# Substitutions in a minibinder against an HxlR-family regulator

A lone tryptophan sits at one end of the binding site on this target, an HxlR-family DNA-binding transcriptional regulator from Actinomycetes. Beside it, helices present leucines and valines bordered by polar side chains, and a loop completes the site. The structures and all reported effects on binding are computational predictions, not experimental measurements.

Target: MSTAAAGPAVGDPGARPVVASTPGERTVVTGRQREECPVTAVLRRVGDKWSPAVLRLLGERPHGYNELDRAIEGISRRVLTRTLRALEAEGYVRRAALGAPPARVEYSLTDQGASLRELLFVLGQWAIAHRPGPVLEAETTSD

Starting binder: SGAAVVAILLAMKEFAQGSVGTKDERTEEMKKLEETLEKVIKENNISPNVAKFLRDLFEALKKWAEKNGLIKPDQ

A model of the two together, with the target as the first chain:
Amino acid sequence: MSTAAAGPAVGDPGARPVVASTPGERTVVTGRQREECPVTAVLRRVGDKWSPAVLRLLGERPHGYNELDRAIEGISRRVLTRTLRALEAEGYVRRAALGAPPARVEYSLTDQGASLRELLFVLGQWAIAHRPGPVLEAETTSD
Amino acid sequence: SGAAVVAILLAMKEFAQGSVGTKDERTEEMKKLEETLEKVIKENNISPNVAKFLRDLFEALKKWAEKNGLIKPDQ
């Protein structure tokens, strides 16, 4: 591929492990490789506006959907649903249907989710300690 | 120790989004990144849960890099 006469289009089809035709060839990380990188996914979660609140609440105990909606001030149901789906798909949150129909949906942390929650707590404490100014408008340390 | 956690996450990000490099160069960078990770964990009294998360993330980064031909596989 990197030796193909096709030139600049060489990197577009899904990157493949190793078929090096030139020893020591210098390469760049492609956009698709970056999108698939697990570090990118973690950083997306760390920077998400709502994921830390969801993870914090679920780390205290399992919650139902309506409990989370009520506990997180300002989140819309659409955003809460999307956040929970992303956290579940990424392996941080477990969703269970409990009881007979109409079944209650309950969310809880996986082991990986608990570890991410603790990571976020450490980052939050660092951020609070280094914030300018004494006014805590929207970033009180609410539980 | 939050600063240390931020620093190691950014170092992993830099590796992942990085640079023009050869397989040998990236393999050396990955080894140095692992050394830095273990030093951060030891010197900053990182909790077991956060340490496990960071180590698991590093291993995922390493496997991603191997799969994409960016580093040499381990023996």
């Amino acid at each position: 591929m990197s030796t193909a006469a096709a030139g600049p289009a060489v990197g577009d089809p899904g990157a493949r492990p190793v078929v090096a035709s030139t020893p020591g060839e210098r390469t760049v990380v492609t956009g698709r490789q970056r999108e698939e990188c697990p570090v990118t996914a973690v950083l997306r979660r760390v920077g998400d506006k709502w994921s830390p609140a969801v993870l914090r609440l679920l780390g205290e105990r399992p919650h139902g959907y309506n409990e989370l909606d009520r506990a997180i001030e300002g989140i819309s149901r659409r955003v809460l649903t999307r956040t929970l789906r992303a956290l579940e798909a990424e392996g941080y949150v477990r969703r269970a249907a409990l009881g007979a129909p109409p079944a209650r949906v309950e969310y809880s942390l996986t082991d990986q989710g608990a570890s991410l929650r603790e990571l976020l707590f450490v980052l939050g404490q660092w951020a609070i300690a280094h914030r300018p100014g004494p006014v805590l408008e929207a970033e009180t340390t609410s539980d | 120790s939050g600063a240390a956690v931020v620093a190691i996450l950014l170092a992993m990000k830099e590796f992942a989004q990085g640079s023009v490099g050869t397989k040998d160069e990236r393999t050396e960078e990955m080894k140095k990144l692992e050394e830095t990770l273990e030093k951060v964990i030891k010197e900053n009294n990182i909790s077991p849960n956060v340490a496990k998360f960071l180590r698991d993330l590093f291993e995922a980064l390493k496997k991603w890099a191997e799969k994409n031909g960016l580093i040499k596989p381990d023996q």

The binder has three helices. Helices 1 and 3 lie against the target's helices, while the stretch leading into helix 2 meets the target's loop. All substitutions are in the binder, and each variant is compared with the baseline, the best design so far.

## K23I/F53L

K23I/F53L ranks lower than the starting design. Position 23, in helix 2, has no stable contact with the target as either lysine or isoleucine. In helix 3, F53 rests against the target's V42, S115, L116 and L119, and leucine no longer reaches V42. The binder's L9 gains packing on target L119 and L123. The smaller side chain at 53 is the likelier cause, though the pair cannot prove it.

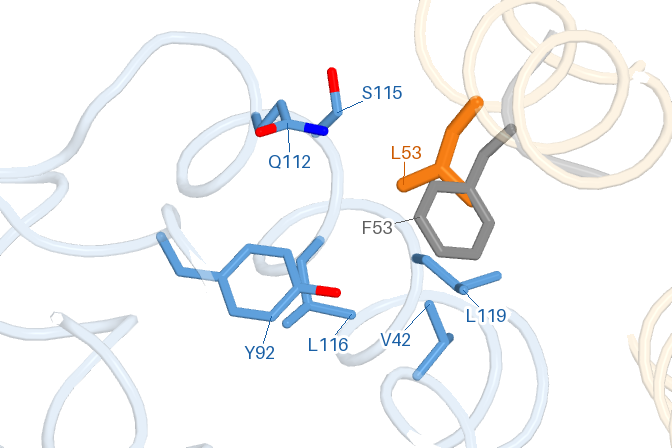
F53L with target V42, Y92, Q112, S115, L116 and L119, showing the old side chain in gray, the new one in orange and the target's residues in blue. Here and below, any dashes link polar atoms that lie close in one sampled model; the text follows the consensus of the predictions, so the two can differ.

## Q17K/F53H

The predicted effect of Q17K/F53H is strongly negative. The variant cannot be placed reliably on the target, so any explanation rests on the old contacts. Q17, in helix 1, lies against target R34, where lysine would bring like charges together. Histidine at 53 would put a smaller, more polar ring in a mostly hydrophobic pocket.

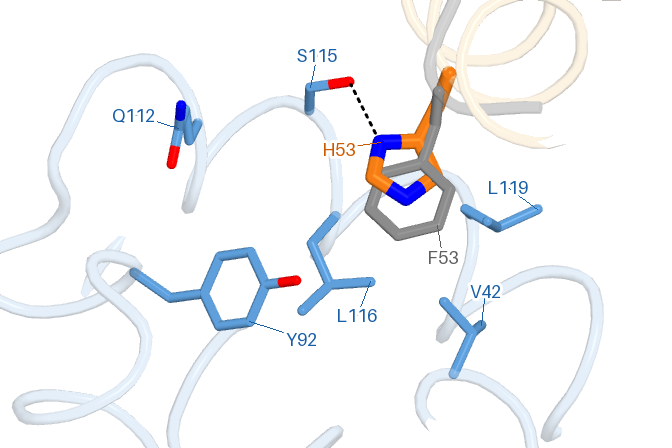
F53H amid target V42, Y92, Q112, S115, L116 and L119.

## L9R/G21S

L9R/G21S is predicted to be very harmful, and no dependable complex emerges. L9, in helix 1, grazes the target's V39, L43, L119 and L123, surroundings that probably cannot satisfy a charged arginine. G21, in the binder's loop, forms a backbone-to-backbone hydrogen bond with target T27, which serine could in principle also make.

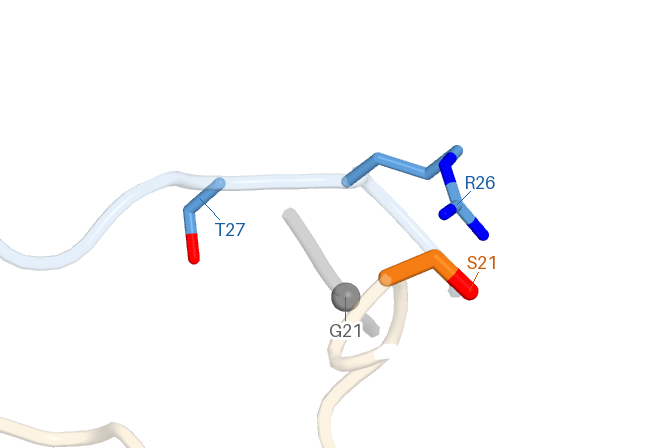
G21S, laid onto the earlier design's pose, beside target R26 and T27.

## M12F/F53H

With M12F/F53H, the design ranks far lower. Phenylalanine at 12, in helix 1, touches target V39 as methionine does. H53 keeps target S115 but gives up V42, L116 and L119. Losing this hydrophobic packing plausibly outweighs the new contacts of binder V5 with target V122 and binder L9 with target L123, although M12F may share the cost.

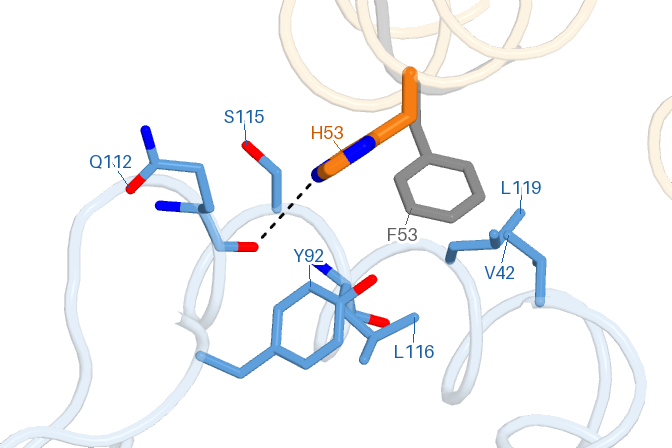
F53H with the target's V42, Y92, Q112, S115, L116 and L119.

## L9H/L61M

L9H/L61M has a large negative predicted effect and leaves the binder's placement uncertain. L61, in helix 3, sits against target V39, and methionine preserves its nonpolar character. Histidine at 9 brings polar atoms toward the target's hydrophobic surface and looks the more disruptive substitution, but there are no reliable contacts to confirm this.

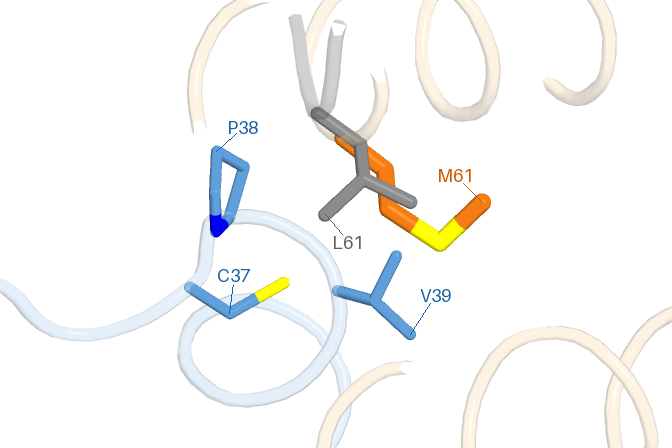
L61M near target C37, P38 and V39.

## A16S

A16S ranks higher and becomes the baseline. This helix 1 position lies against target C37 before and after, and the added hydroxyl shows no new hydrogen bond to the target. Further along the helix, binder V5 gains target V122 and binder L9 gains target L119, while binder A3 leaves target W126. The helix may settle differently, but the local contact does not explain the gain.

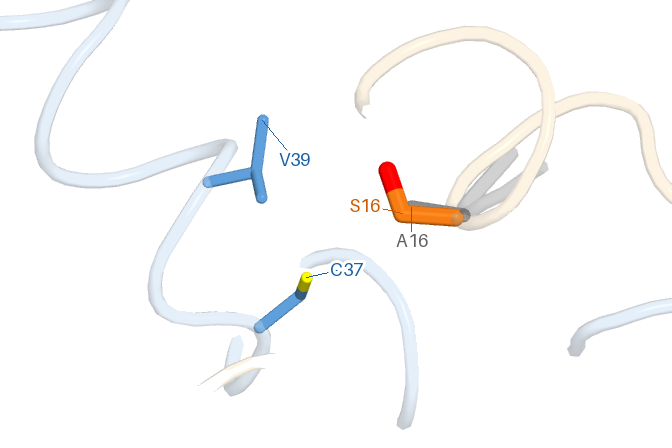
A16S beside target C37 and V39.

## R26W/F53V

Against the new baseline, R26W/F53V is predicted to be severely harmful. The binder's R26, in helix 2, hydrogen-bonds to both the side chain and backbone of target T27. Tryptophan loses the backbone bond and leans on target V29. Valine at 53 retains target S115 and L119 but loses V42, Y92 and L116, probably leaving the pocket underfilled. A new hydrogen bond from binder K13 to target T40 does not rescue the pair.

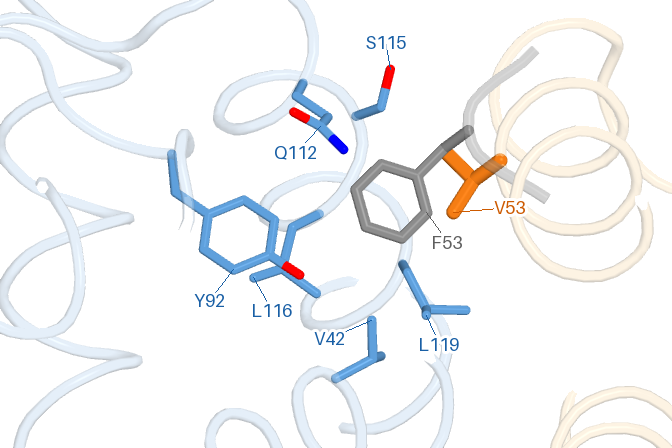
F53V among target V42, Y92, Q112, S115, L116 and L119.

## F53L/L54E

F53L/L54E ranks far lower, with no trustworthy arrangement of the two chains. Besides removing the ring at 53, it puts a charge on the next residue of helix 3. L54 only brushes target L119, so glutamate might disturb the binder's own packing as well as the interface.

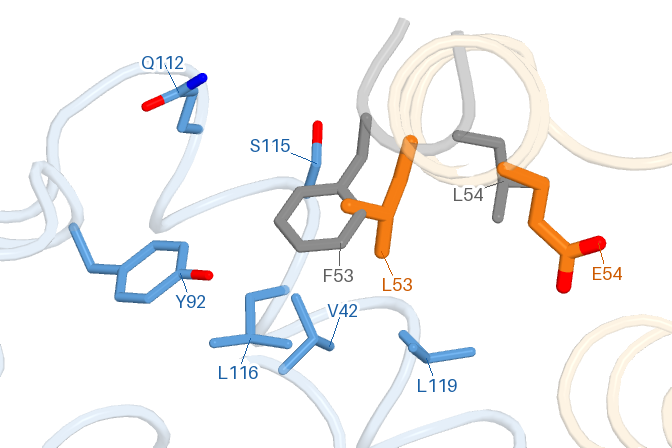
F53L/L54E with target V42, Y92, Q112, S115, L116 and L119.

## K13D

The predicted effect of K13D is negative. Both side chains reach target L43 from helix 1, but the binder's V5 and L9 lose target V122 and L119, respectively, and binder G21 loses its backbone bond to target T27. Binder A3 regains target W126. Lysine's long aliphatic stem may suit the neighbouring leucine better than a short carboxylate does, though length and charge change together here.

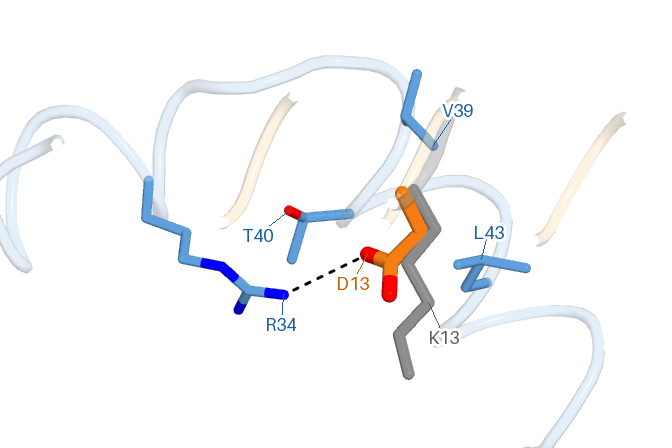
K13D near target R34, V39, T40 and L43.

## G2W/N49L

G2W/N49L is predicted to be highly harmful. At the start of helix 1, tryptophan packs against target V122, Q125 and W126, where glycine makes little contact. In helix 3, leucine at 49 keeps the backbone hydrogen bond to target S115 but cannot replace asparagine's bond to E118.

Elsewhere, binder V20 leaves target V28, binder G21 loses its bond to target T27, and the salt bridge from binder E25 to target R26 breaks. Added packing at one end seems a poor exchange for these losses.

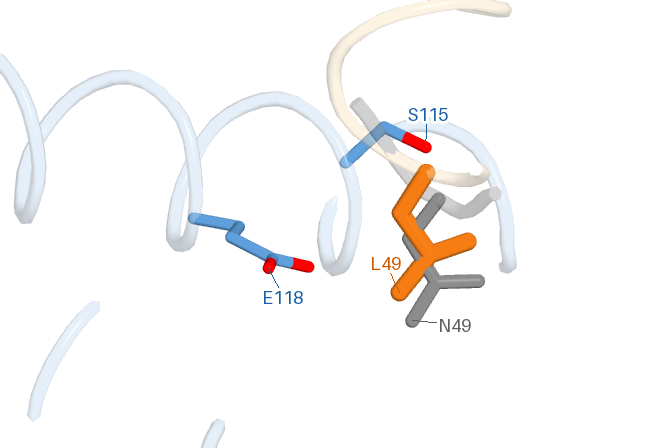
N49L beside target S115 and E118.

## L9Y/L57K

L9Y/L57K ranks much lower, and its position on the target is unresolved. In the baseline, L9 meets target L119 and L123, while L57, in helix 3, covers target P38, V39 and V42. Tyrosine could crowd the first patch, and lysine could bury a charge in the second.

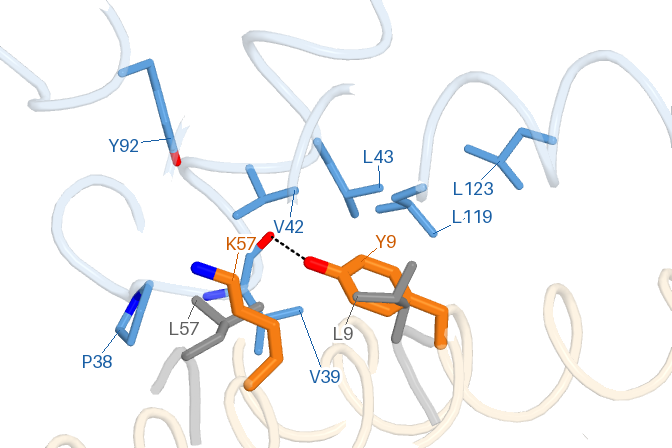
L9Y/L57K with target P38, V39, V42, L43, Y92, L119 and L123.

## G21E/N49S

G21E/N49S is predicted to be helpful, and both substitutions join A16S in the baseline. Glutamate at 21 preserves the backbone bond to target T27 without adding a contact. Serine at 49 keeps the backbone bond to target S115 and the bond to E118, and its side chain now also hydrogen-bonds to S115. That fuller polar network is a plausible source of the gain, although neither substitution is tested alone.

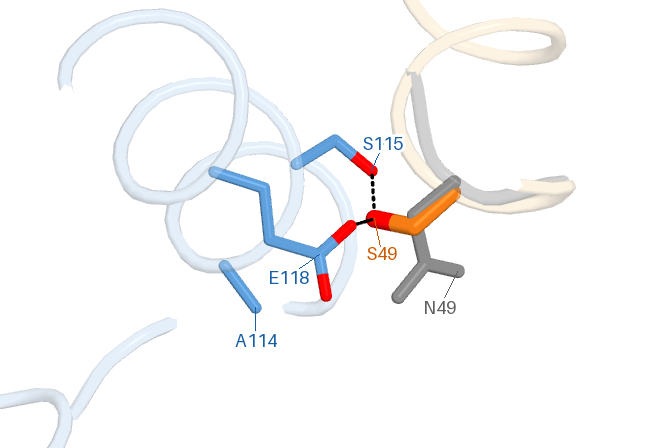
N49S with target A114, S115 and E118.

## F53L

On its own, F53L ranks lower. In this baseline the ring touches target V42, Y92, Q112, S115, L116 and L119, whereas leucine holds only S115 and L116. Binder L9 also loses target L123, and binder S49 loses its side-chain bond to target S115. With the substitution isolated, hydrophobicity alone appears insufficient: the pocket seems to favor phenylalanine's breadth and reach.

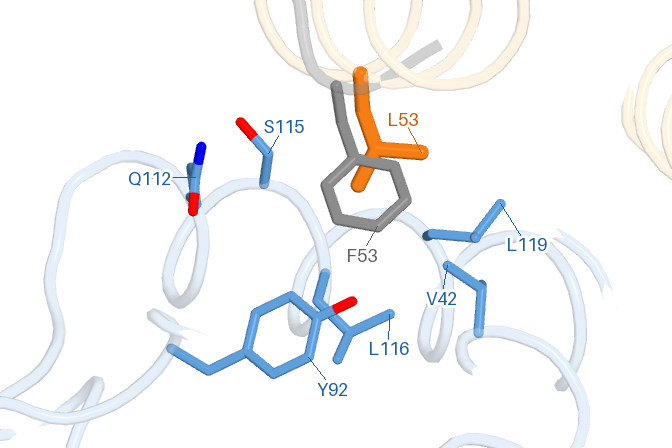
F53L surrounded by target V42, Y92, Q112, S115, L116 and L119.

## L9F/E25P

For L9F/E25P, the predicted effect is sharply negative. Phenylalanine at 9 trades target L119 and L123 for V42 and L43, and proline in helix 2 removes the salt bridge to target R26.

The binder shifts, and its W64 and K67 make polar contacts with target E35. Meanwhile its V20 leaves target R26, and its own R26 stops hydrogen-bonding to target T27. Either bulk at 9 or a constrained backbone at 25 could drive the movement.

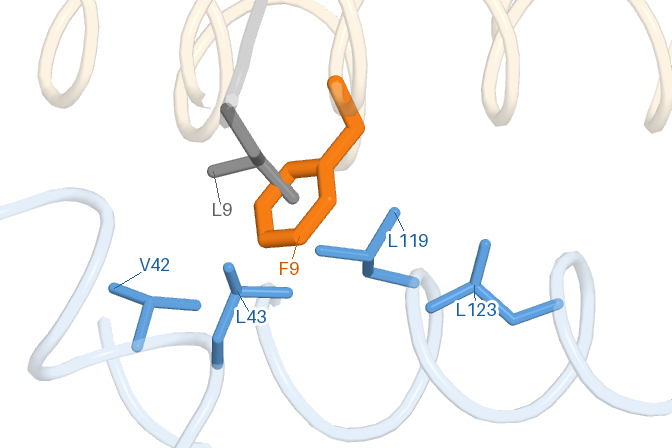
L9F near target V42, L43, L119 and L123.

## V6I/E21K

V6I/E21K is predicted to be harmless, ranking about level, and the baseline stays as it is. Isoleucine in helix 1 keeps target W126 and adds L123, while nearby binder residues gain some contacts and lose others. Lysine at 21 retains the backbone pairing with target T27 and adds a further bond to it from the main chain. Tolerance of this charge reversal suggests that position 21 works mainly through its backbone.

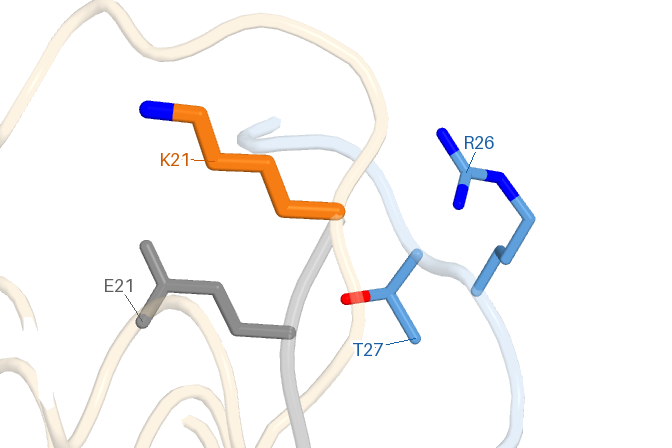
E21K beside target R26 and T27.

## V6H/V40L

V6H/V40L ranks higher and is carried forward. Histidine, like valine, lies against target W126, where a ring may pack favorably with the indole. Position 40, in helix 2, has no lasting target contact in either form, so any contribution is presumably indirect.

Binder A3 gains target W126, and binder V5 takes over target L119 and L123 from binder L9. The benefit cannot be assigned to either substitution alone.

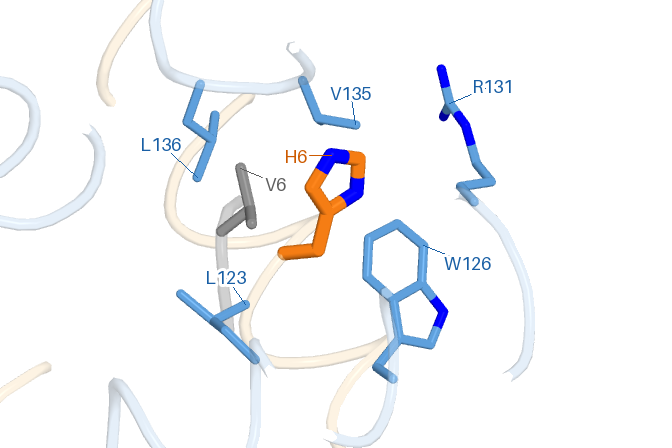
V6H with target L123, W126, R131, V135 and L136.

## A60P

A60P is predicted to be harmful and is not kept. Alanine and proline both rest on target P38, so the contacts offer no explanation. Proline lacks the backbone NH used in helical hydrogen bonding and may strain helix 3.

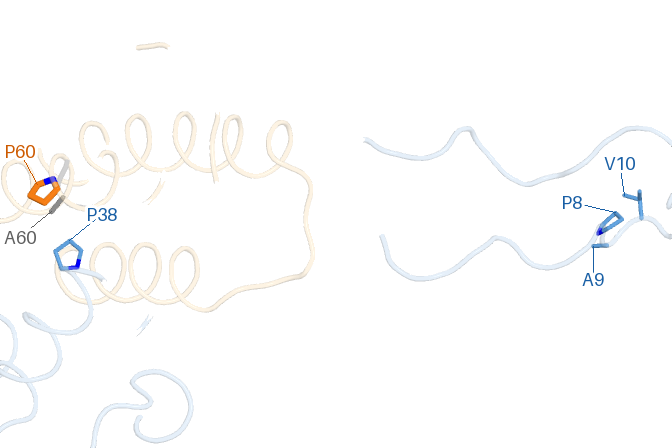
A60P near target P8, A9, V10 and P38.

## The resulting design

The best design carries V6H/A16S/G21E/V40L/N49S. It ranks far higher than the start, and its interface is predicted with confidence.

Final binder: SGAAVHAILLAMKEFSQGSVETKDERTEEMKKLEETLEKLIKENNISPSVAKFLRDLFEALKKWAEKNGLIKPDQ

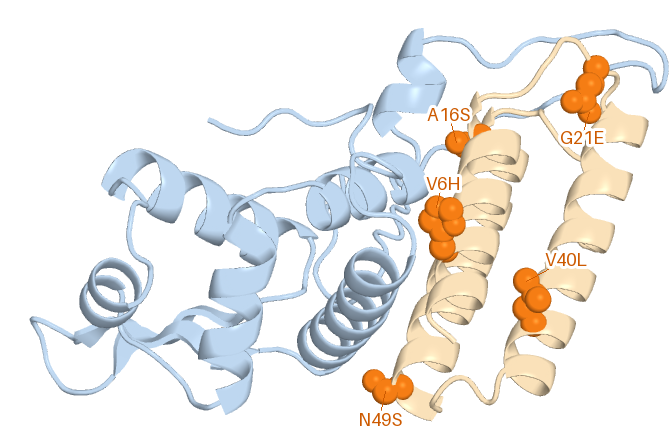
The whole final complex, with the target in pale blue, the binder in pale orange and side chains that differ from the start as orange spheres.

## What this target wants

The predictions favor a hydrophobic centre on helix 3, with phenylalanine at binder position 53 spanning target V42, Y92, S115, L116 and L119. The binder's L57, A60 and L61 extend this surface over target P38 and V39. Its W64, never varied, reaches target V29, Q33, C37 and P38.

At the edges, the models favor polar side chains: serine at 49 bonding to target S115 and E118, serine at 16 against target C37, and lysine over aspartate at 13. Histidine at 6, beside target W126, is favored in combination with leucine at 40. At the target's loop, the best design keeps hydrogen bonds to T27 from binder R26 and from the backbone of position 21, which tolerates either charge.

The predictions disfavor smaller or more polar side chains at 53 and proline at 60. On evidence from paired substitutions only, they also argue against charge at 54 or 57, polar or bulky replacements for binder L9, leucine at 49 and proline at 25.